The surface this antibody covers on the S23 ribosomal protein from Cyanobacteriota is almost entirely helical, with hydrophobic side chains lying among charged and polar ones. The binder is an Fv, and residues are numbered sequentially along each chain, not by an antibody scheme. Every structure and outcome here is a computed prediction, untested by experiment.

Target: MSYREQFIWKNRIALAIQCYQLTEHFPKSELYGLTSQIRSSCVSVPSNIAEGYGRKTKTEYIQFLHIALGSLRELDTQLIIAKEVKLANQELFIPVMGEVDRLQGILVSTLQKMKT

Starting binder: VH: QVQLLESGGKLVKPGGSLRLSCAASGFDFGDSAMIWIRQAPGKGLEWISYIGGSTGKTIYADSLMGRFTISRDNAKNSLYLQMNSLRTEDTAVYYCARLYAEIDIDTGEIIYDDHWGQGTLVTVSS VL: DIVMTQSPLSLPVTPGEPASISCRSSQSLLNLYGINQLEWYLQKPGQSPQLLIYLASNRASGVPDRFSGSGSGTDFTLKISRVEAEDAGVYYCMQDVQFPYTFGGGTKVEIK

Structure prediction before any mutation:
Amino acid sequence: MSYREQFIWKNRIALAIQCYQLTEHFPKSELYGLTSQIRSSCVSVPSNIAEGYGRKTKTEYIQFLHIALGSLRELDTQLIIAKEVKLANQELFIPVMGEVDRLQGILVSTLQKMKT
Amino acid sequence: QVQLLESGGKLVKPGGSLRLSCAASGFDFGDSAMIWIRQAPGKGLEWISYIGGSTGKTIYADSLMGRFTISRDNAKNSLYLQMNSLRTEDTAVYYCARLYAEIDIDTGEIIYDDHWGQGTLVTVSS
Amino acid sequence: DIVMTQSPLSLPVTPGEPASISCRSSQSLLNLYGINQLEWYLQKPGQSPQLLIYLASNRASGVPDRFSGSGSGTDFTLKISRVEAEDAGVYYCMQDVQFPYTFGGGTKVEIK
Repeated sequence: MSYREQFIWKNRIALAIQCYQLTEHFPKSELYGLTSQIRSSCVSVPSNIAEGYGRKTKTEYIQFLHIALGSLRELDTQLIIAKEVKLANQELFIPVMGEVDRLQGILVSTLQKMKT
Repeated sequence: QVQLLESGGKLVKPGGSLRLSCAASGFDFGDSAMIWIRQAPGKGLEWISYIGGSTGKTIYADSLMGRFTISRDNAKNSLYLQMNSLRTEDTAVYYCARLYAEIDIDTGEIIYDDHWGQGTLVTVSS
Repeated sequence: DIVMTQSPLSLPVTPGEPASISCRSSQSLLNLYGINQLEWYLQKPGQSPQLLIYLASNRASGVPDRFSGSGSGTDFTLKISRVEAEDAGVYYCMQDVQFPYTFGGGTKVEIK
């Protein structure tokens, strides 16, 4: 049974799928604005989680999780702005912002556990 | 050790207001997502609200119709539920709970470990 | 909203016998990752709920191995291989795949 096909590997694309689906509703004028920024941030999160897992030292893993958390906080800000300026129907933000909150909690808890 | 203690439940007349508190200890409260759940007498469990740790983002069950507000004071390690325009159907034991999930760095899997308070009874009656 | 339906509503069990509790959801609980976001809780008499099983099949910390969860999509089962007196209480399933989080109606397990 492959345990690597669970959260850490499957998470690498799921947030990105939600963000791409959401930003498809944004005006074309945002293609090089918030659409581009959100899509970049959402890919960075799973990439850094996966990169950290590939490292074998605890210190390196912690560093990549901090980078992923920073990208996730950046994504959260971008989503808040996009929602406040009404780039899409308000209810379309709920699933992706919920996933951002869930991932932030997971990363914070993991980092706190590793400090002890 | 994670500990959660709800308080503030009492008898209130319909249309009244009440603020519940949840005192937290044994974990980093400011970074933890928290929820309120209620249980009417003899009934099942109903999720009512969520507040994110880092984000502070709030989400509510539609059944509350905007009458309840979840908040937190991280300096006091406290979670709150402000309840307004109370109705008899709001009679319940109210629980606060910490949602916990982490990545097992050895397997890459998610591990859950939730903690619930003991509850505080709110009675809404004439 | 995702409706969660449990059966049976009441389950009297002789100590040492197996027990099985069903939970069905009105929509698939598989998220985009192919993970079932379904939890089982036990509320013992006079106590608050405690987590037994998370993500359909994983035992929470400290939960005895006589408890097991299975199922996928819309149909889930909690099994107790040999019921003990301390297992009495009300069992709830819950989905957290989407807001609002919703619980099943509960299954009361009584020791005869």

At the start, the CDR-H3 loop lies across target F7, I106 and S109, CDR-H2 meets target D101, and CDR-L1 covers the helix around target A14. Each design is made from, and compared with, the best so far, called the parent sequence.

## Design 1: Alanine to asparagine

Does heavy-chain A101N give a binder at least as good as the parent sequence?

Prediction: No, it falls short. The alanine rests against target I106, and its backbone hydrogen-bonds to target S109. The variant has no reliable pose, so it is only an inference that asparagine is too large or polar here.

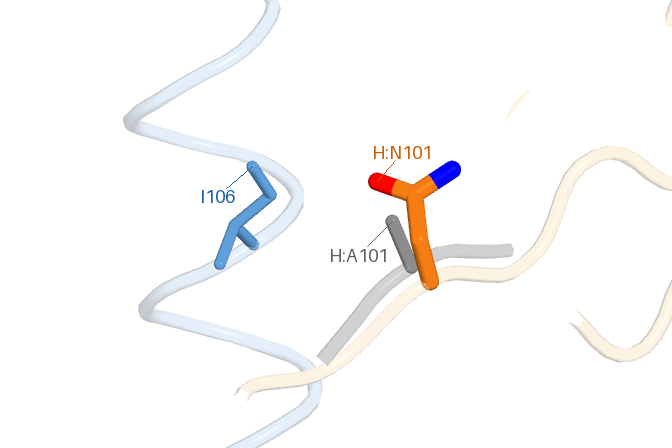
Heavy-chain A101N beside target I106, with the old side chain gray, the new one orange and target residues blue. Each close-up shows one of several predicted models, with close polar atoms joined by dashes; the text goes by what most predictions agree on, which may be fewer bonds.

## Design 2: Two tyrosines

What should we expect from heavy-chain Y50R with light-chain Y33Q?

Prediction: Weaker binding, likely. The arginine turns a glancing contact with target D101 into a salt bridge. The glutamine still reaches target K10 and A14, but loses the ring's contact with target N11 and its hydrogen bond to target E99. Those losses may outweigh the salt bridge, though neither edit is tested alone.

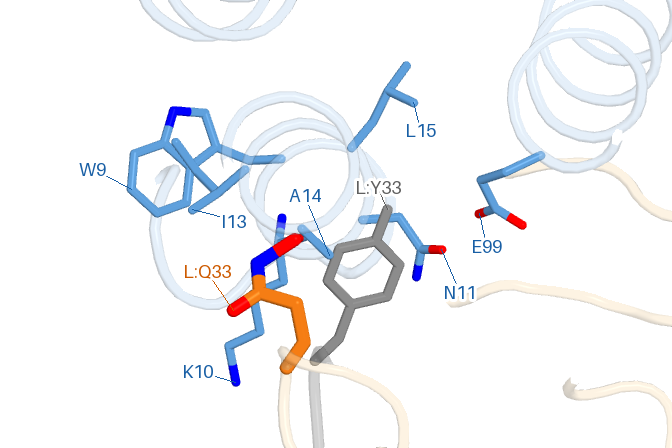
Light-chain Y33Q among target K10, N11, A14 and E99.

## Design 3: Threonine and valine

Would one anticipate weaker binding from heavy-chain D28T with light-chain L32V?

Prediction: No, comparable binding. Threonine gives up the aspartate's hydrogen bond to target Q112, while valine keeps target Q18 and adds A14. The changes may cancel or simply matter little, and neither is kept.

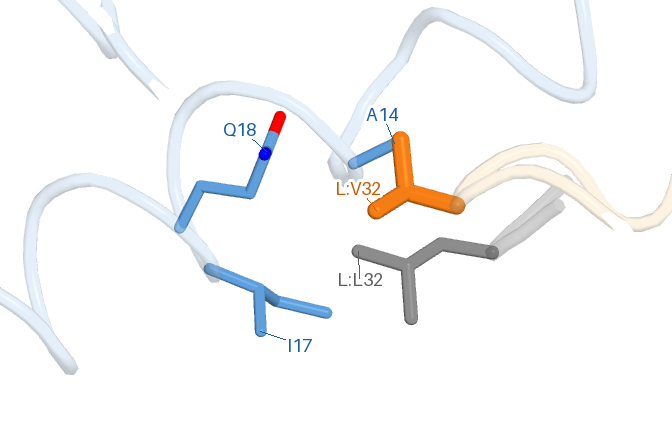
Light-chain L32V near target A14, I17 and Q18.

## Design 4: Two hydroxyls

If the binder carries heavy-chain Y100F and T107A, does binding get stronger?

Prediction: No, it weakens sharply. The tyrosine lies against target S109 and the threonine grazes target Y53. Both edits remove a hydroxyl from CDR-H3, and the variant cannot be placed with confidence. These modest contacts do not explain so large a drop.

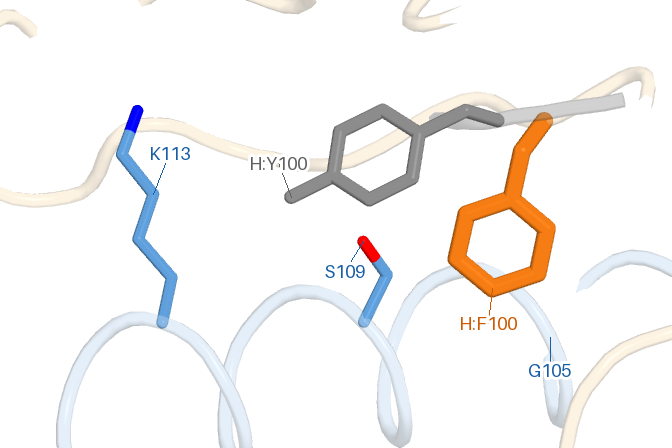
Heavy-chain Y100F with target G105, S109 and K113.

## Design 5: Two isoleucines

Would heavy-chain I110R with light-chain I35L tighten or loosen the grip?

Prediction: Loosen it greatly. Heavy-chain I110 sits on target F7 and I106, whereas light-chain I35 only brushes that phenylalanine. No dependable pose emerges. Putting a charge on a hydrophobic patch is a plausible cause, although the light-chain edit may contribute.

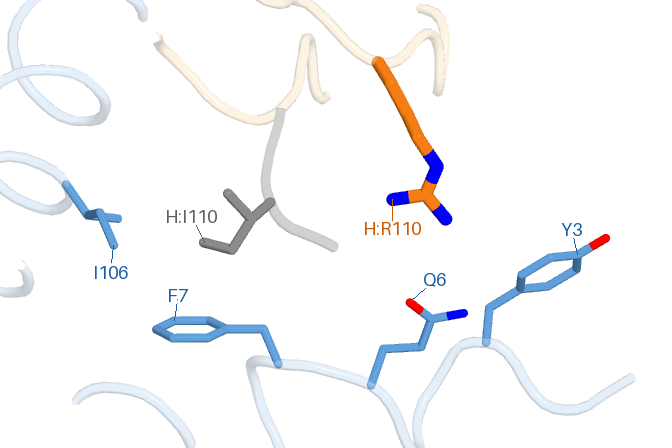
Heavy-chain I110R, laid onto the earlier design's pose, near target Y3, Q6, F7 and I106.

## Design 6: Aspartate to glycine

Does heavy-chain D31G damage the interface?

Prediction: No, binding likely holds. The aspartate leans on target V108 and glycine makes no lasting contact, which suggests this interaction is dispensable. The edit is not kept.

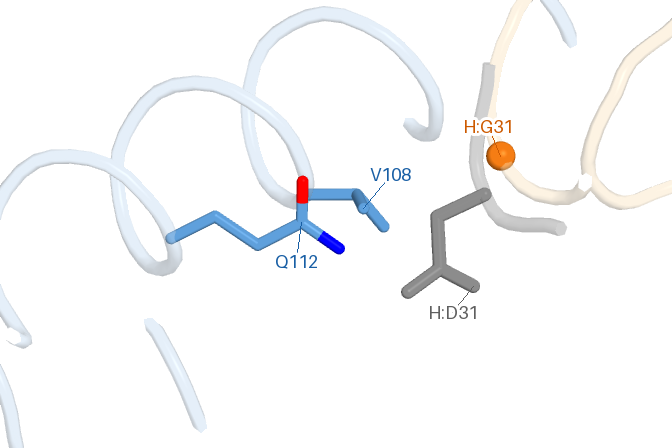
Heavy-chain D31G beside target V108 and Q112.

## Design 7: A CDR-L3 tyrosine

Does light-chain Y101F meet the bar set by the parent sequence?

Prediction: Yes, it matches it. Tyrosine only skims target R102, so there is probably little to lose when phenylalanine drops that contact. The starting binder remains the parent sequence.

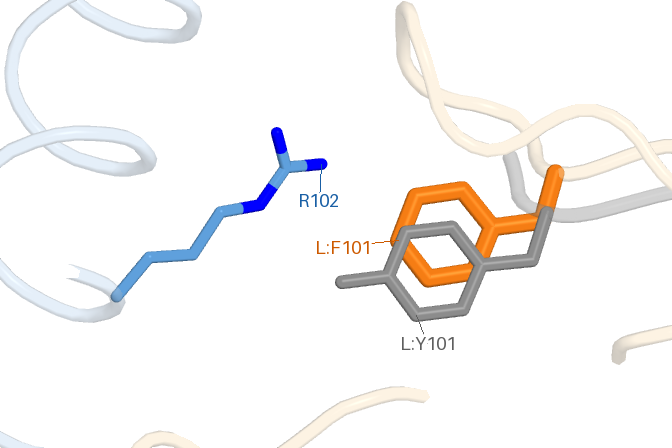
Light-chain Y101F next to target R102.

## Design 8: Swapping isomers

What would you expect from heavy-chain I110L with light-chain L32I?

Prediction: Stronger binding, probably. The heavy-chain leucine keeps its place on target F7 and I106, while the light-chain contact widens from target Q18 to include A14 and E99. Moving a branch changes shape while preserving hydrophobicity, so a closer fit at either site could be responsible. Both edits carry forward.

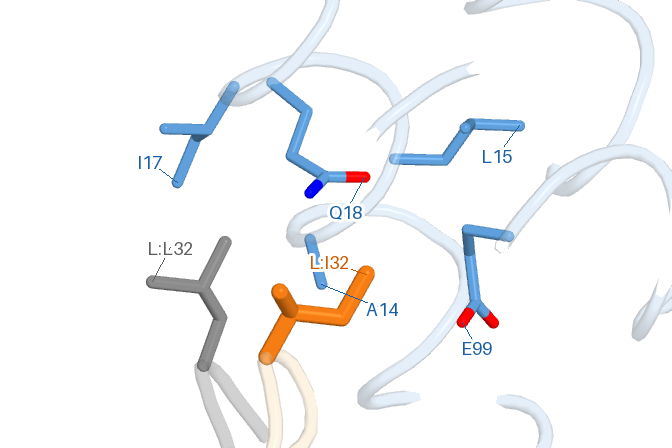
Light-chain L32I among target A14, L15, Q18 and E99.

## Design 9: An acid and a ring

Should we anticipate poorer binding from heavy-chain I105D and L110F?

Prediction: Yes, far poorer. In the parent sequence, the isoleucine nestles against target Y61 and M114, and the leucine against target F7 and I106. Added charge at one site, bulk at the other, or both could be the trouble, but there is no trustworthy pose to inspect.

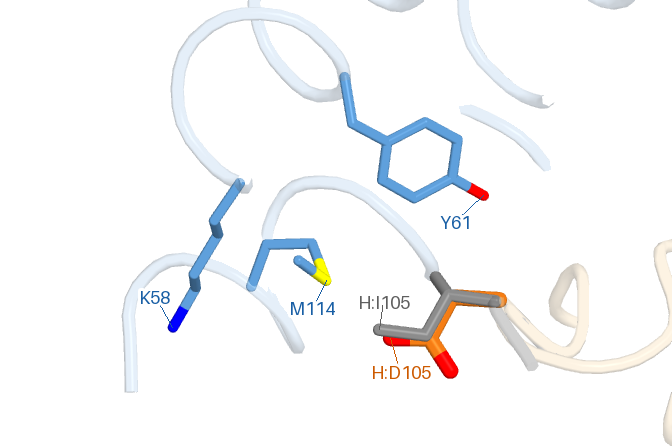
Heavy-chain I105D near target K58, Y61 and M114.

## Design 10: Neighboring acids

Does binding strengthen if heavy-chain I105D comes with D106E instead?

Prediction: No, it stays about the same. The new aspartate only grazes target Y61 and M114, but the glutamate preserves a backbone hydrogen bond to target Y53, and heavy-chain G108 gains one. Aspartate is tolerable in this setting, pointing suspicion in design 9 toward L110F or the combination. The parent sequence stands.

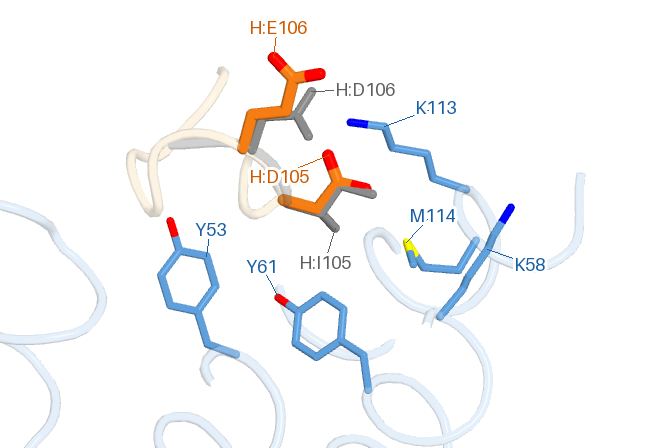
Heavy-chain I105D and D106E with target Y53, Y61, K113 and M114.

## Design 11: A CDR-H2 tyrosine

Would heavy-chain Y50F tighten or loosen the hold on the target?

Prediction: Neither, likely. In the current parent sequence this tyrosine hydrogen-bonds to target D101, which phenylalanine cannot do. The bond seems expendable, perhaps because heavy-chain T55 also engages that carboxylate. Tyrosine stays.

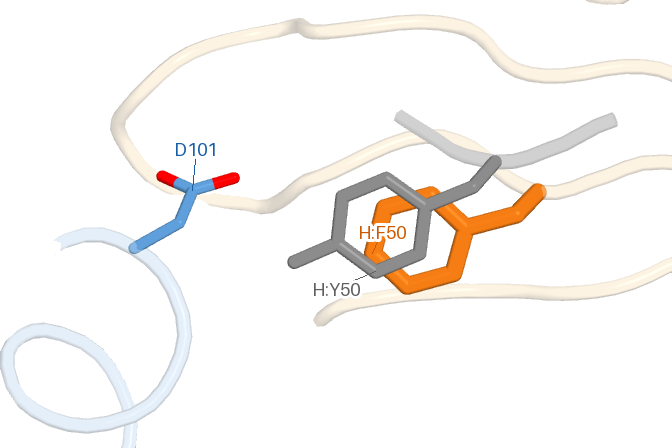
Heavy-chain Y50F beside target D101.

## Design 12: Arginine and glycine

Do heavy-chain K57R and D106G harm the interface?

Prediction: No, they likely benefit binding. Lysine hardly reaches target M97, whereas arginine lies against it and forms salt bridges with target D76 and D101. Its broad, positive guanidinium group suits neighboring carboxylates. Glycine loses the backbone hydrogen bond to target Y53 but may let the loop relax, so the credit belongs to the pair. Both join the parent sequence.

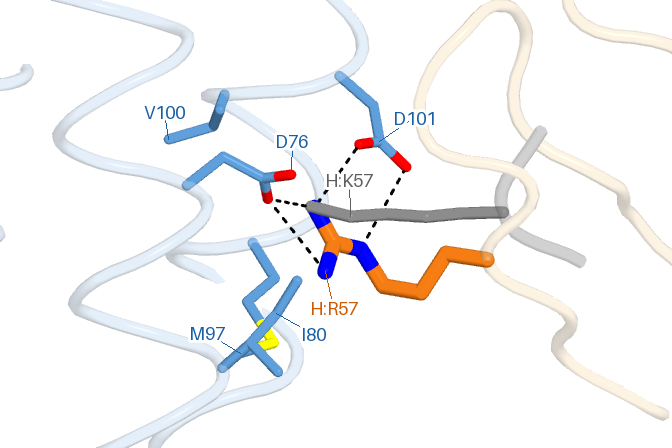
Heavy-chain K57R among target D76, I80, M97 and D101.

## Design 13: Leucine and threonine

Is a binder with heavy-chain A101L and light-chain I32T at least the equal of the parent sequence?

Prediction: No, it binds less well. Leucine firms up the alanine's now faint contacts with target I106 and S109, but the smaller, polar threonine withdraws from target A14, Q18 and E99. That lost packing may dominate, though a cost from enlarging the alanine cannot be excluded.

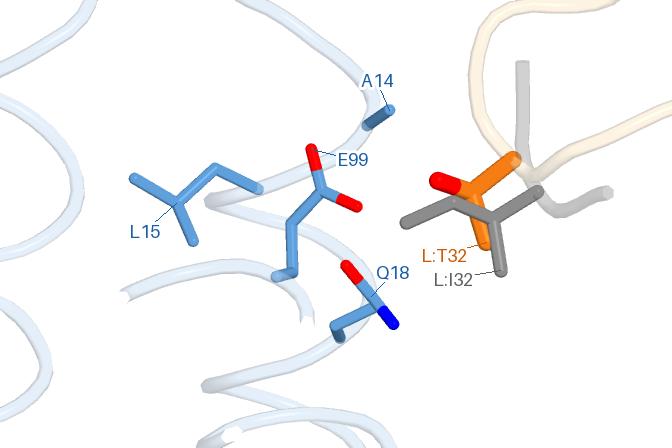
Light-chain I32T near target A14, L15, Q18 and E99.

## Design 14: Isoleucine to glutamine

What should we expect of heavy-chain I105Q?

Prediction: Roughly unchanged binding. Glutamine covers target Y61 and M114 as isoleucine does, and its backbone adds a hydrogen bond to target Y53. This position apparently need not be hydrophobic, but the edit is not adopted.

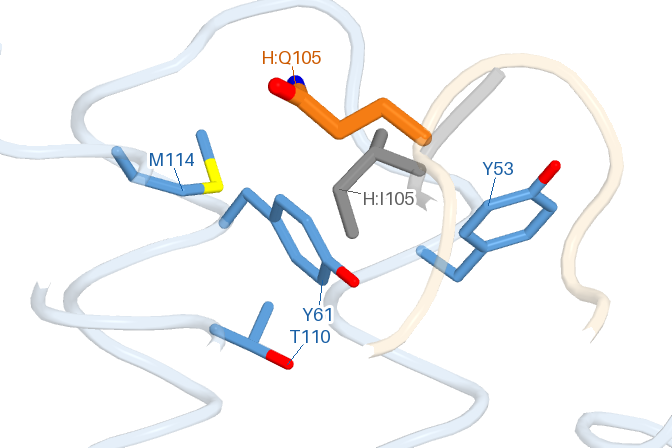
Heavy-chain I105Q with target Y53, Y61, T110 and M114.

## Design 15: Serine and phenylalanine

Would one anticipate a weaker binder with heavy-chain T55S and L110F?

Prediction: Yes, weaker binding is anticipated. Serine keeps the hydrogen bond to target D101 but loses threonine's packing, and heavy-chain Y50 loses its bond there. Phenylalanine still contacts target F7 and I106. Both designs containing L110F fare worse, hinting that the ring fits poorly, but it is never tested alone.

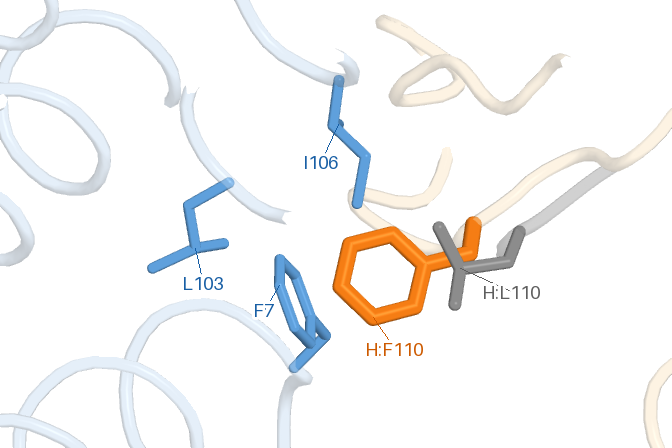
Heavy-chain L110F beside target F7, L103 and I106.

## Design 16: CDR-H1 and CDR-H3

With heavy-chain D28T and I111V, does binding get stronger?

Prediction: No, it stays about level. Aspartate and threonine alike only brush target Q112 here, and neither isoleucine nor valine holds a target contact. Heavy-chain D31 gains a hydrogen bond to target Q112 without evident benefit. Neither edit is kept.

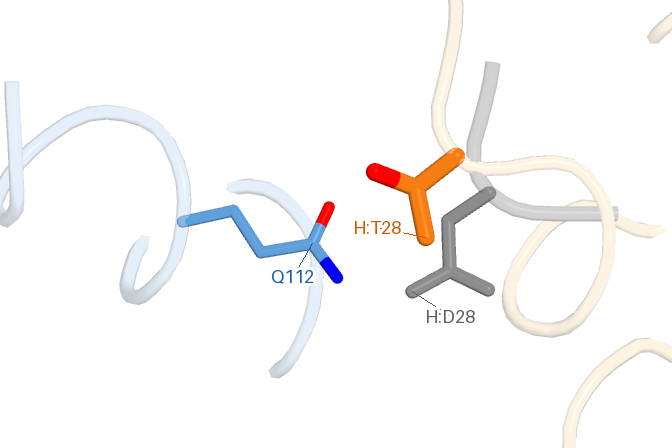
Heavy-chain D28T next to target Q112.

## Design 17: A CDR-H1 alanine

Would heavy-chain A33N tighten or loosen the grip?

Prediction: Tighten it. Alanine has no stable contact, while the longer asparagine hydrogen-bonds to the backbone of target D101. Further backbone bonds appear from heavy-chain I105 to target Y53 and from heavy-chain G108 to target F7 and I8, so the edit may also help seat CDR-H3. It is kept.

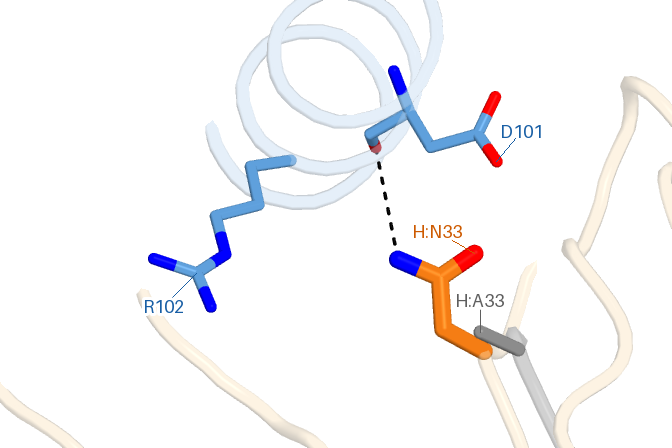
Heavy-chain A33N beside target D101 and R102.

## What this target wants

Design 17 is the best overall, with a confidently modelled interface and far better predicted binding than the start. It carries heavy-chain A33N, K57R, D106G and I110L, plus light-chain L32I.

Final binder: VH: QVQLLESGGKLVKPGGSLRLSCAASGFDFGDSNMIWIRQAPGKGLEWISYIGGSTGRTIYADSLMGRFTISRDNAKNSLYLQMNSLRTEDTAVYYCARLYAEIDIGTGELIYDDHWGQGTLVTVSS VL: DIVMTQSPLSLPVTPGEPASISCRSSQSLLNIYGINQLEWYLQKPGQSPQLLIYLASNRASGVPDRFSGSGSGTDFTLKISRVEAEDAGVYYCMQDVQFPYTFGGGTKVEIK

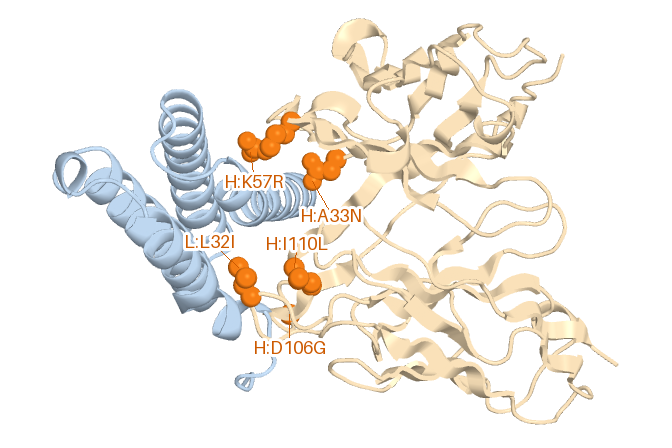
The whole final complex, with the target pale blue, the binder pale orange and side chains that differ from the start as orange spheres.

The predictions favor aliphatic side chains over target F7 and I106, supplied by heavy-chain L110 and the unedited I103. Around target D76 and D101 they favor positive charge and hydrogen bonding, from heavy-chain R57, T55 and N33, the last being the only gain traced to a single edit. Across target A14 and E99, they favor a branched hydrophobic residue and an aromatic ring, light-chain I32 and Y33.

The predictions leave more freedom at heavy-chain positions 28, 31 and 105, and argue against asparagine at heavy-chain 101. On the less certain evidence of paired edits, they also discourage charge or a ring at heavy-chain 110, smaller polar residues at light-chain 32 and 33, and stripping the hydroxyls from heavy-chain Y100 and T107 together.